# Designing a minibinder against a TetR family C-terminal domain

The target is a Streptomyces protein containing the C-terminal domain of a TetR family transcriptional regulator; the sequence used may be just one domain of it.

Target sequence: MAALHTTLTAENLQPGSVLHTWFRDRGRALRTHLSDLFTRAVADGSVRPGLDPVVLAAETAAFLEGAHLLWLLDPEQVDLVGIHRSYFEGLAARLRP

The site is largely helical. It includes a hydrophobic patch formed by target L34, L37, F38 and F88, an exposed W71, and the charged R26 and E65. A 66-residue minibinder meets it through helices 2 and 3.

Starting binder: MSEKIEELKKILKKNLKSEKLREMYKLVDWIDDNYPSDSIPYQLFEAFIVEKAIDIIIDEKLEEEQ

This is the structural model for those sequences.
């Protein structure tokens, strides 16, 4: 399913394909959820103001999806824990009020 | 503590003979060790990872049936 899910996503990039709307809507749901997390964190003071929650959500989703794709393709060379550590440590520094 | 992450760790522990699922367990354990469950990094990870881990488990079970 992990490799199949990634393959089906790539095969359904064209509008009008059988599963295009399904993958698009799932991606929108993830990005909306992440955007709400960032928006709430800015409102409660745990994340600095002035950052764009929609852009941050898209950046984070792109990293998470890309990291998994690269790891599935090359588990011997892609350090799954290391790339997540590097990304989240950098993100935490950017978000600090 | 996230209930979703706790259940995921239980499922991954049942499948540690798989190299991919061992790496996934290490990742889940790392986030749980380094971030509180109410932190932004933890919540971002949780929103993404549970479905991806389940997909790998399903792939591995389907391959075992071959």

All structures and binding outcomes described here come from computation, not measurement. Each design adds substitutions to the best design so far and is compared with it.

## Helix 3 and the target's N-terminal side

The first design combines E7K and D59N, and it seems from the prediction to bind more strongly than the starting binder. Binder position 7 has no lasting contact with either side chain. D59 hydrogen-bonds to the backbone of target M1, A2 and A3, whereas N59 simply rests against A2. Elsewhere, binder I31 and Y35 reach target F88 as W30 leaves it, and binder K20 gains target L72. Both substitutions remove negative charge, which may suit a target rich in acidic residues, but neither is tested alone. Both are kept.

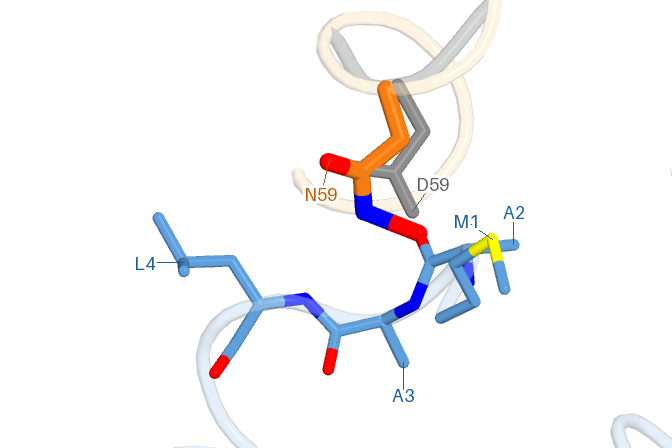
D59N near target M1, A2, A3 and L4, with the old side chain in gray, the new one in orange and target residues in blue. The close-ups each come from a single predicted structure, whose polar contacts are dashed; the text goes by what most predictions agree on, which may be fewer bonds.

For F48E with E51V, the predicted affinity shows a decline from the best design so far. Binder F48 lies against target L64, E65 and H68. E48 touches L30 and L64 but brings a negative charge close to E65, while V51 replaces a salt bridge to target R26 with simple contact. Charge repulsion and the lost ion pair are both plausible costs, and the pair is dropped.

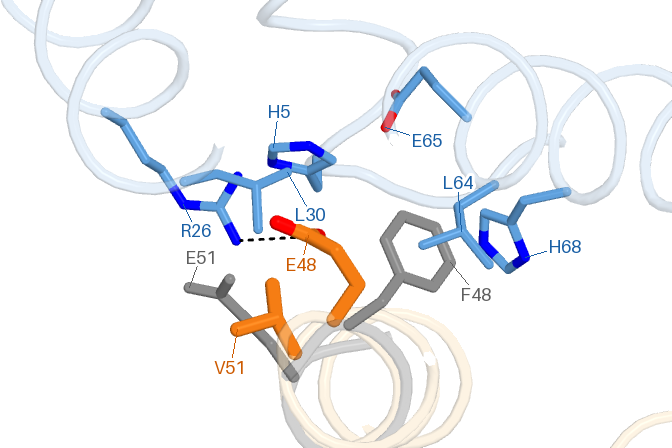
F48E and E51V with target H5, R26, L30, L64, E65 and H68.

## The end of helix 2 and target F88

I31M with N34S is predicted to be a strongly affinity-enhancing change. Binder position 31 touches target F88 before and after, and position 34 has no steady partner in either form. Binder W30, however, regains F88. Flexible, unbranched methionine may let these side chains settle around the ring more easily than isoleucine does, although S34 could also contribute. Both substitutions carry forward.

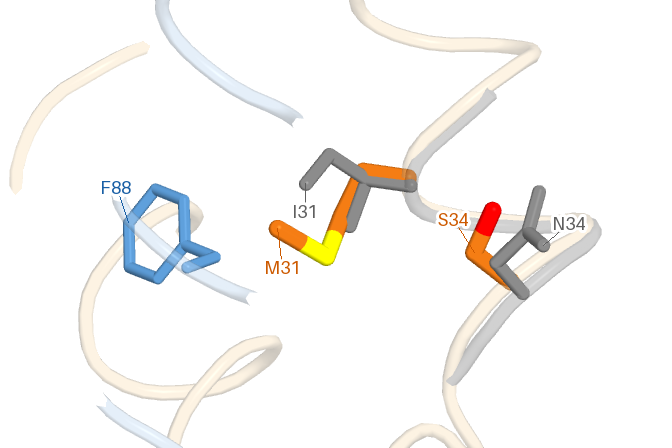
I31M and N34S beside target F88.

If Y35I and I58F are introduced, binding is expected to weaken greatly. Beforehand, the binder's loop residue Y35 touches target F88, and I58 has no steady contact. The variant cannot be placed reliably on the target, so there are no new contacts to explain the result. Neither substitution stays.

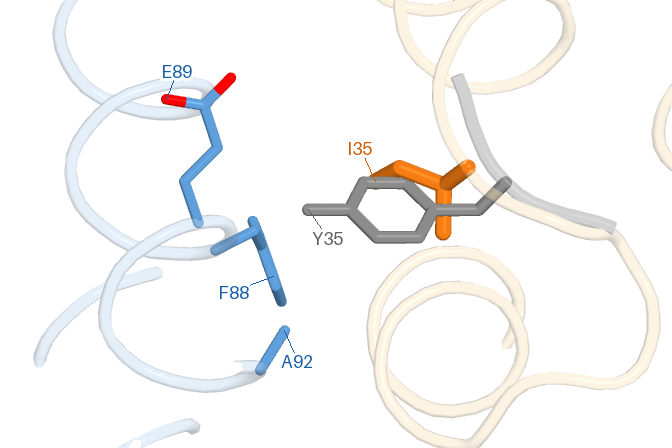
Y35I with target F88, E89 and A92.

Relative to the best design so far, M31I with Y35I greatly weakens the predicted association. Binder I31 still meets target F88, but I35 only grazes it and W30 loses it. Shorter, branched side chains probably cover this ring less well. Y35I is common to this design and the previous one, which makes it suspect, but this design also undoes part of an earlier gain. M31 and Y35 remain.

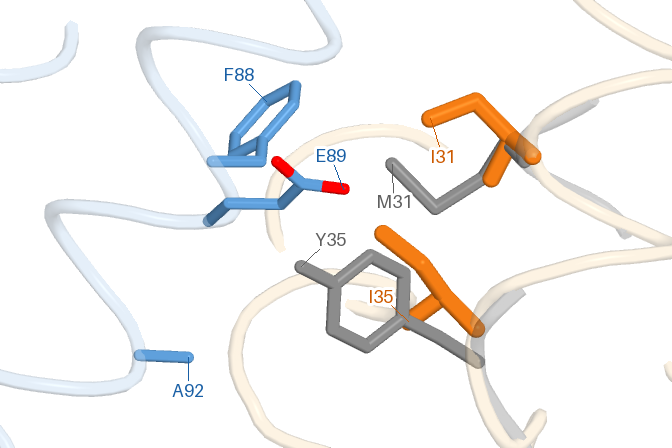
Y35I and M31I with target F88, E89 and A92.

## Around target W71 and the hydrophobic patch

It seems that the E23D and M24L variant binds, in the prediction, about as strongly as the best design so far. Both binder positions lie against target W71 before and after. Each substitution preserves its chemical character, acidic or hydrophobic, and the broad indole face appears to accept either pair. Neither is adopted.

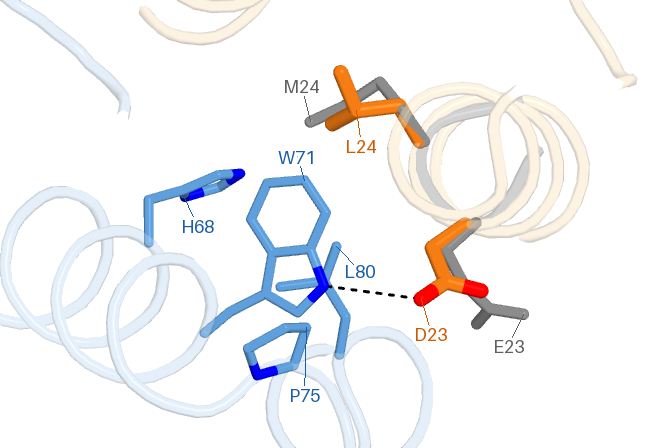
M24L and E23D with target H68, W71, P75 and L80.

For E23D, L27F and A47E together, the computed affinity shows a steep decline. Binder D23 now only brushes target W71, and F27 meets the same target L80, V81 and H84 as L27. Where A47 has only glancing contacts, E47 hydrogen-bonds to target H33 and lies against L34. Meanwhile, binder W30, I40 and F45 lose target F88, F38 and H84, respectively. Since E23D is tolerated alongside M24L, the larger side chains at 27 and 47 are likelier causes, perhaps by shifting the helices. The set is discarded.

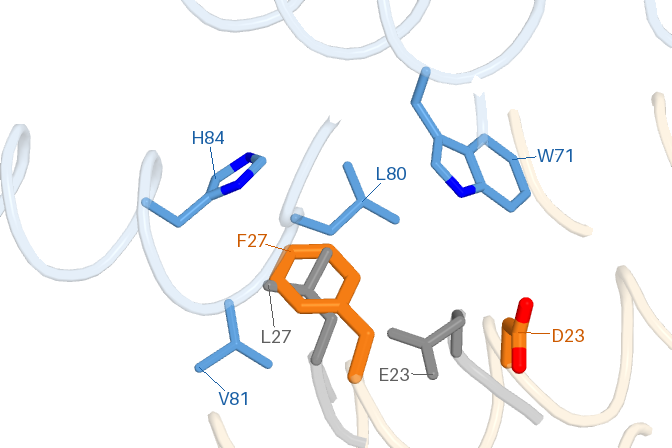
L27F and E23D with target W71, L80, V81 and H84.

The combination K20L, Y35F and I40T is predicted to be a strongly affinity-reducing change. Binder L20 keeps target W71 but loses L72, and F35 retains F88. T40 keeps target F38 and L95 while trading A41 for V47, and binder P41 and L44 both lose F88. A small polar threonine may fit this greasy patch poorly, though the other substitutions could share the blame. None is kept.

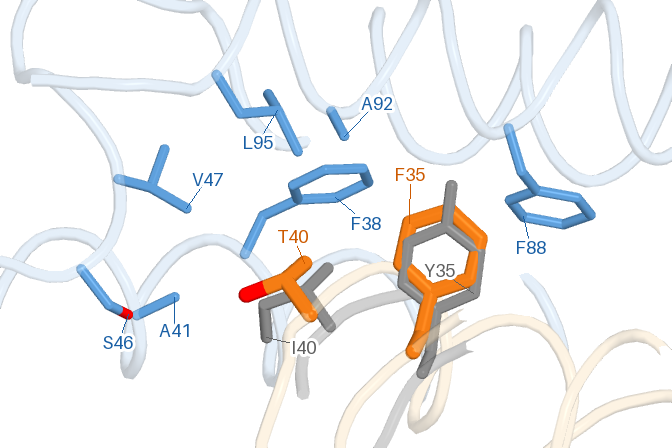
I40T and Y35F with target F38, A41, S46, V47, F88, A92 and L95.

If K20L and P41R enter the binder, binding is expected to become much weaker. Binder K20 originally touches target W71 and L72, and P41 touches F88; the variant has no trustworthy modelled placement. Arginine would put a long, charged side chain beside the hydrophobic patch, but K20L appears in the previous design too, so the cause is unresolved. Both are dropped.

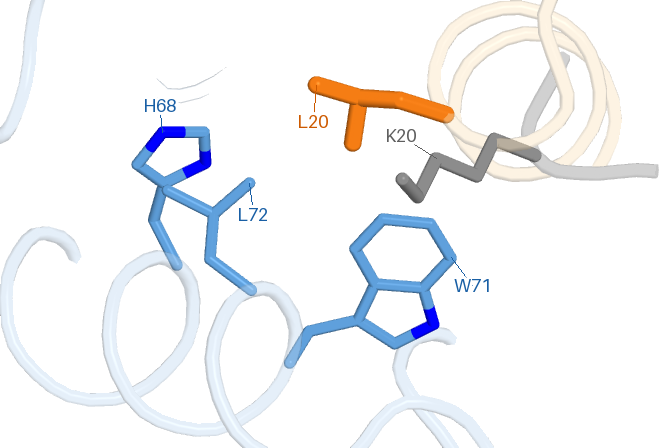
K20L with target H68, W71 and L72.

## Along helix 3

Relative to the best design so far, I56L strengthens the predicted association. Binder I56 touches target H68 and W71, whereas L56 touches only W71, and binder K20 loses target L72. The contacts do not explain the gain, although leucine generally suits a helix better than isoleucine. As the only substitution here, I56L earns the credit and carries forward.

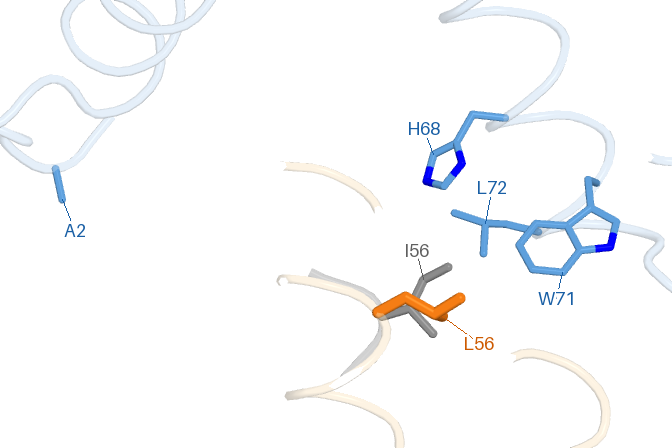
I56L with target A2, H68, W71 and L72.

The D29K, I40L and L62E variant seems, by prediction, to bind more strongly than the best design so far. Binder positions 29 and 62 have no steady contacts before or after. L40 keeps target F38 and A41 and exchanges L95 for L37. Binder L44 also gains L37 and A47 gains target H33, while Y35 loses F88. Leucine may seat this end of the helix better, but the changes away from the interface could matter too. All three are retained.

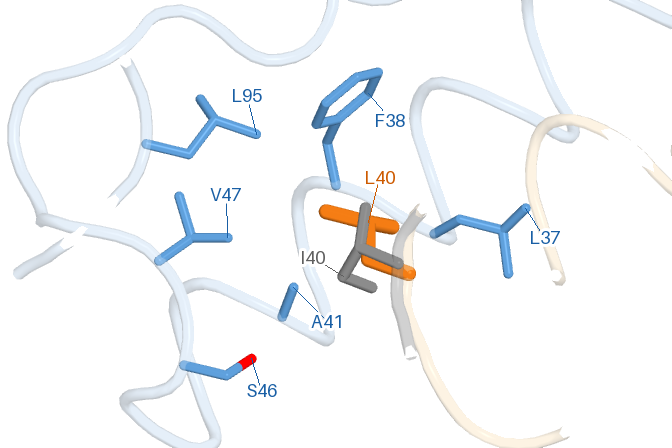
I40L with target L37, F38, A41, S46, V47 and L95.

For Q43L with L44R, the predicted affinity shows a large decline. Binder Q43 lies against target L37, and L44 nestles among L34, L37, F38, T60 and F88. No dependable arrangement emerges for the variant. Burying arginine in such a nonpolar pocket is the likeliest problem, although Q43L is not tested separately. The pair is set aside.

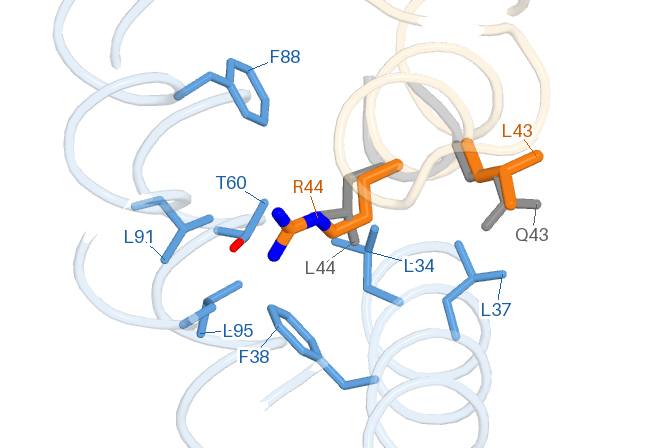
L44R and Q43L with target L34, L37, F38, T60, F88, L91 and L95.

E51L, K52D and L56I together make a strongly affinity-reducing change in the prediction. Binder L51 hardly reaches target R26, with which E51 forms a salt bridge. D52 hydrogen-bonds to target H68 but gives up K52's salt bridge to E65. I56 adds target L72 to its W71 contact, yet reverses a favorable substitution. Losing both ion pairs probably compounds that reversal, and none of these stays.

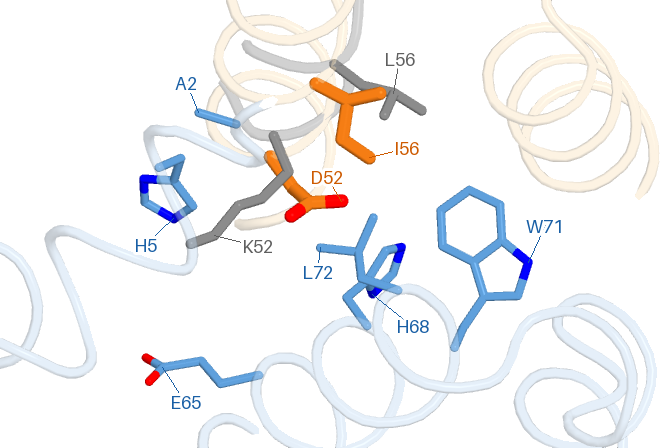
K52D and L56I with target A2, H5, E65, H68, W71 and L72.

## The rim near target V81 and R26

If K26R and E64A are introduced, binding is expected to stay about the same. Binder position 26 only skims target V81 as either lysine or arginine, and position 64 has no steady contact. Binder Y35 regains target F88 without evident benefit. These peripheral positions appear tolerant, and neither substitution is adopted.

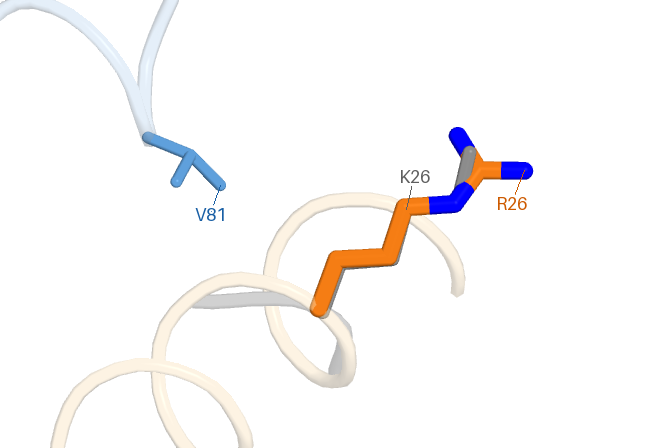
K26R beside target V81.

Relative to the best design so far, K26R with D55E leaves the predicted association essentially unchanged. The binder's new arginine again just grazes target V81. Binder D55 has no steady partner, while the longer E55 forms a salt bridge with target R26. That bridge may add little because binder E51 already pairs with the same arginine. The pair is not carried forward.

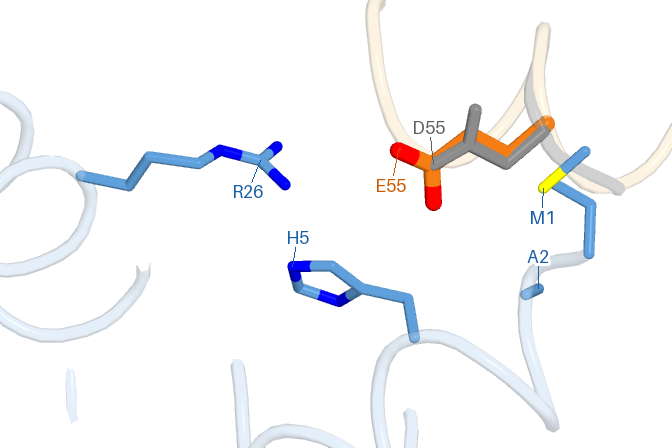
D55E with target M1, A2, H5 and R26.

It seems that the E23Y, F45Q and E51G variant binds less strongly in the prediction than the best design so far. Binder Y23 keeps target W71, reaches L80 and V81, and hydrogen-bonds to D79 and the backbone of L80 and V81. Q45 keeps F45's contact with target F88 but hydrogen-bonds to H84 in place of aromatic packing. G51 loses the salt bridge to target R26, and binder W30 and M31 leave F88. These losses, and glycine's low helix propensity, may mask any benefit from tyrosine. The set is dropped.

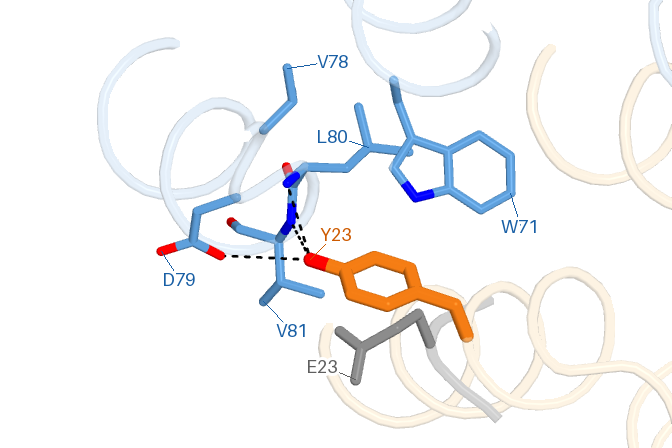
E23Y with target W71, V78, D79, L80 and V81.

## What the predictions favor at this site

The best design overall carries E7K, D29K, I31M, N34S, I40L, I56L, D59N and L62E. It is predicted to bind far more strongly than the starting binder, with a confidently modelled interface.

Best binder: MSEKIEKLKKILKKNLKSEKLREMYKLVKWMDDSYPSDSLPYQLFEAFIVEKAIDLIINEKEEEEQ

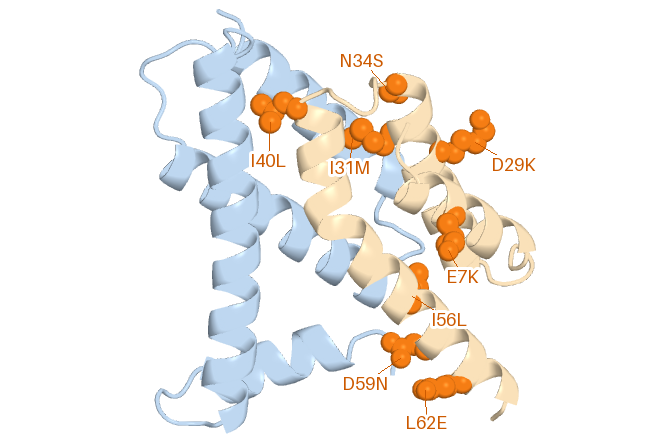
The final complex, with the target in pale blue, the binder in pale orange and side chains that differ from the start as orange spheres.

The predictions favor nonpolar coverage of the patch around target L37, F38 and F88, supplied by binder W30, M31, L40, L44 and F45, with Y35 retained nearby. Binder L27 meets target L80, V81 and H84, and F48 covers L64 and H68. Target W71 is surrounded by binder K20, E23, M24 and L56, with conservative changes tolerated at 23 and 24 and leucine preferred to isoleucine at 56.

They also favor an acid at binder 51 for target R26 and a base at 52 for target E65. Every design that removes either bridge fares worse, though always alongside other substitutions. With the same caveat, the predictions argue against charges at binder 41, 44 and 48, extra bulk at 27 and 47, threonine at 40, isoleucine at 35 and leucine at 20. Added hydrogen bonds or salt bridges at the rim bring no predicted gain in these designs, so preserving the hydrophobic fit and the existing ion pairs comes first.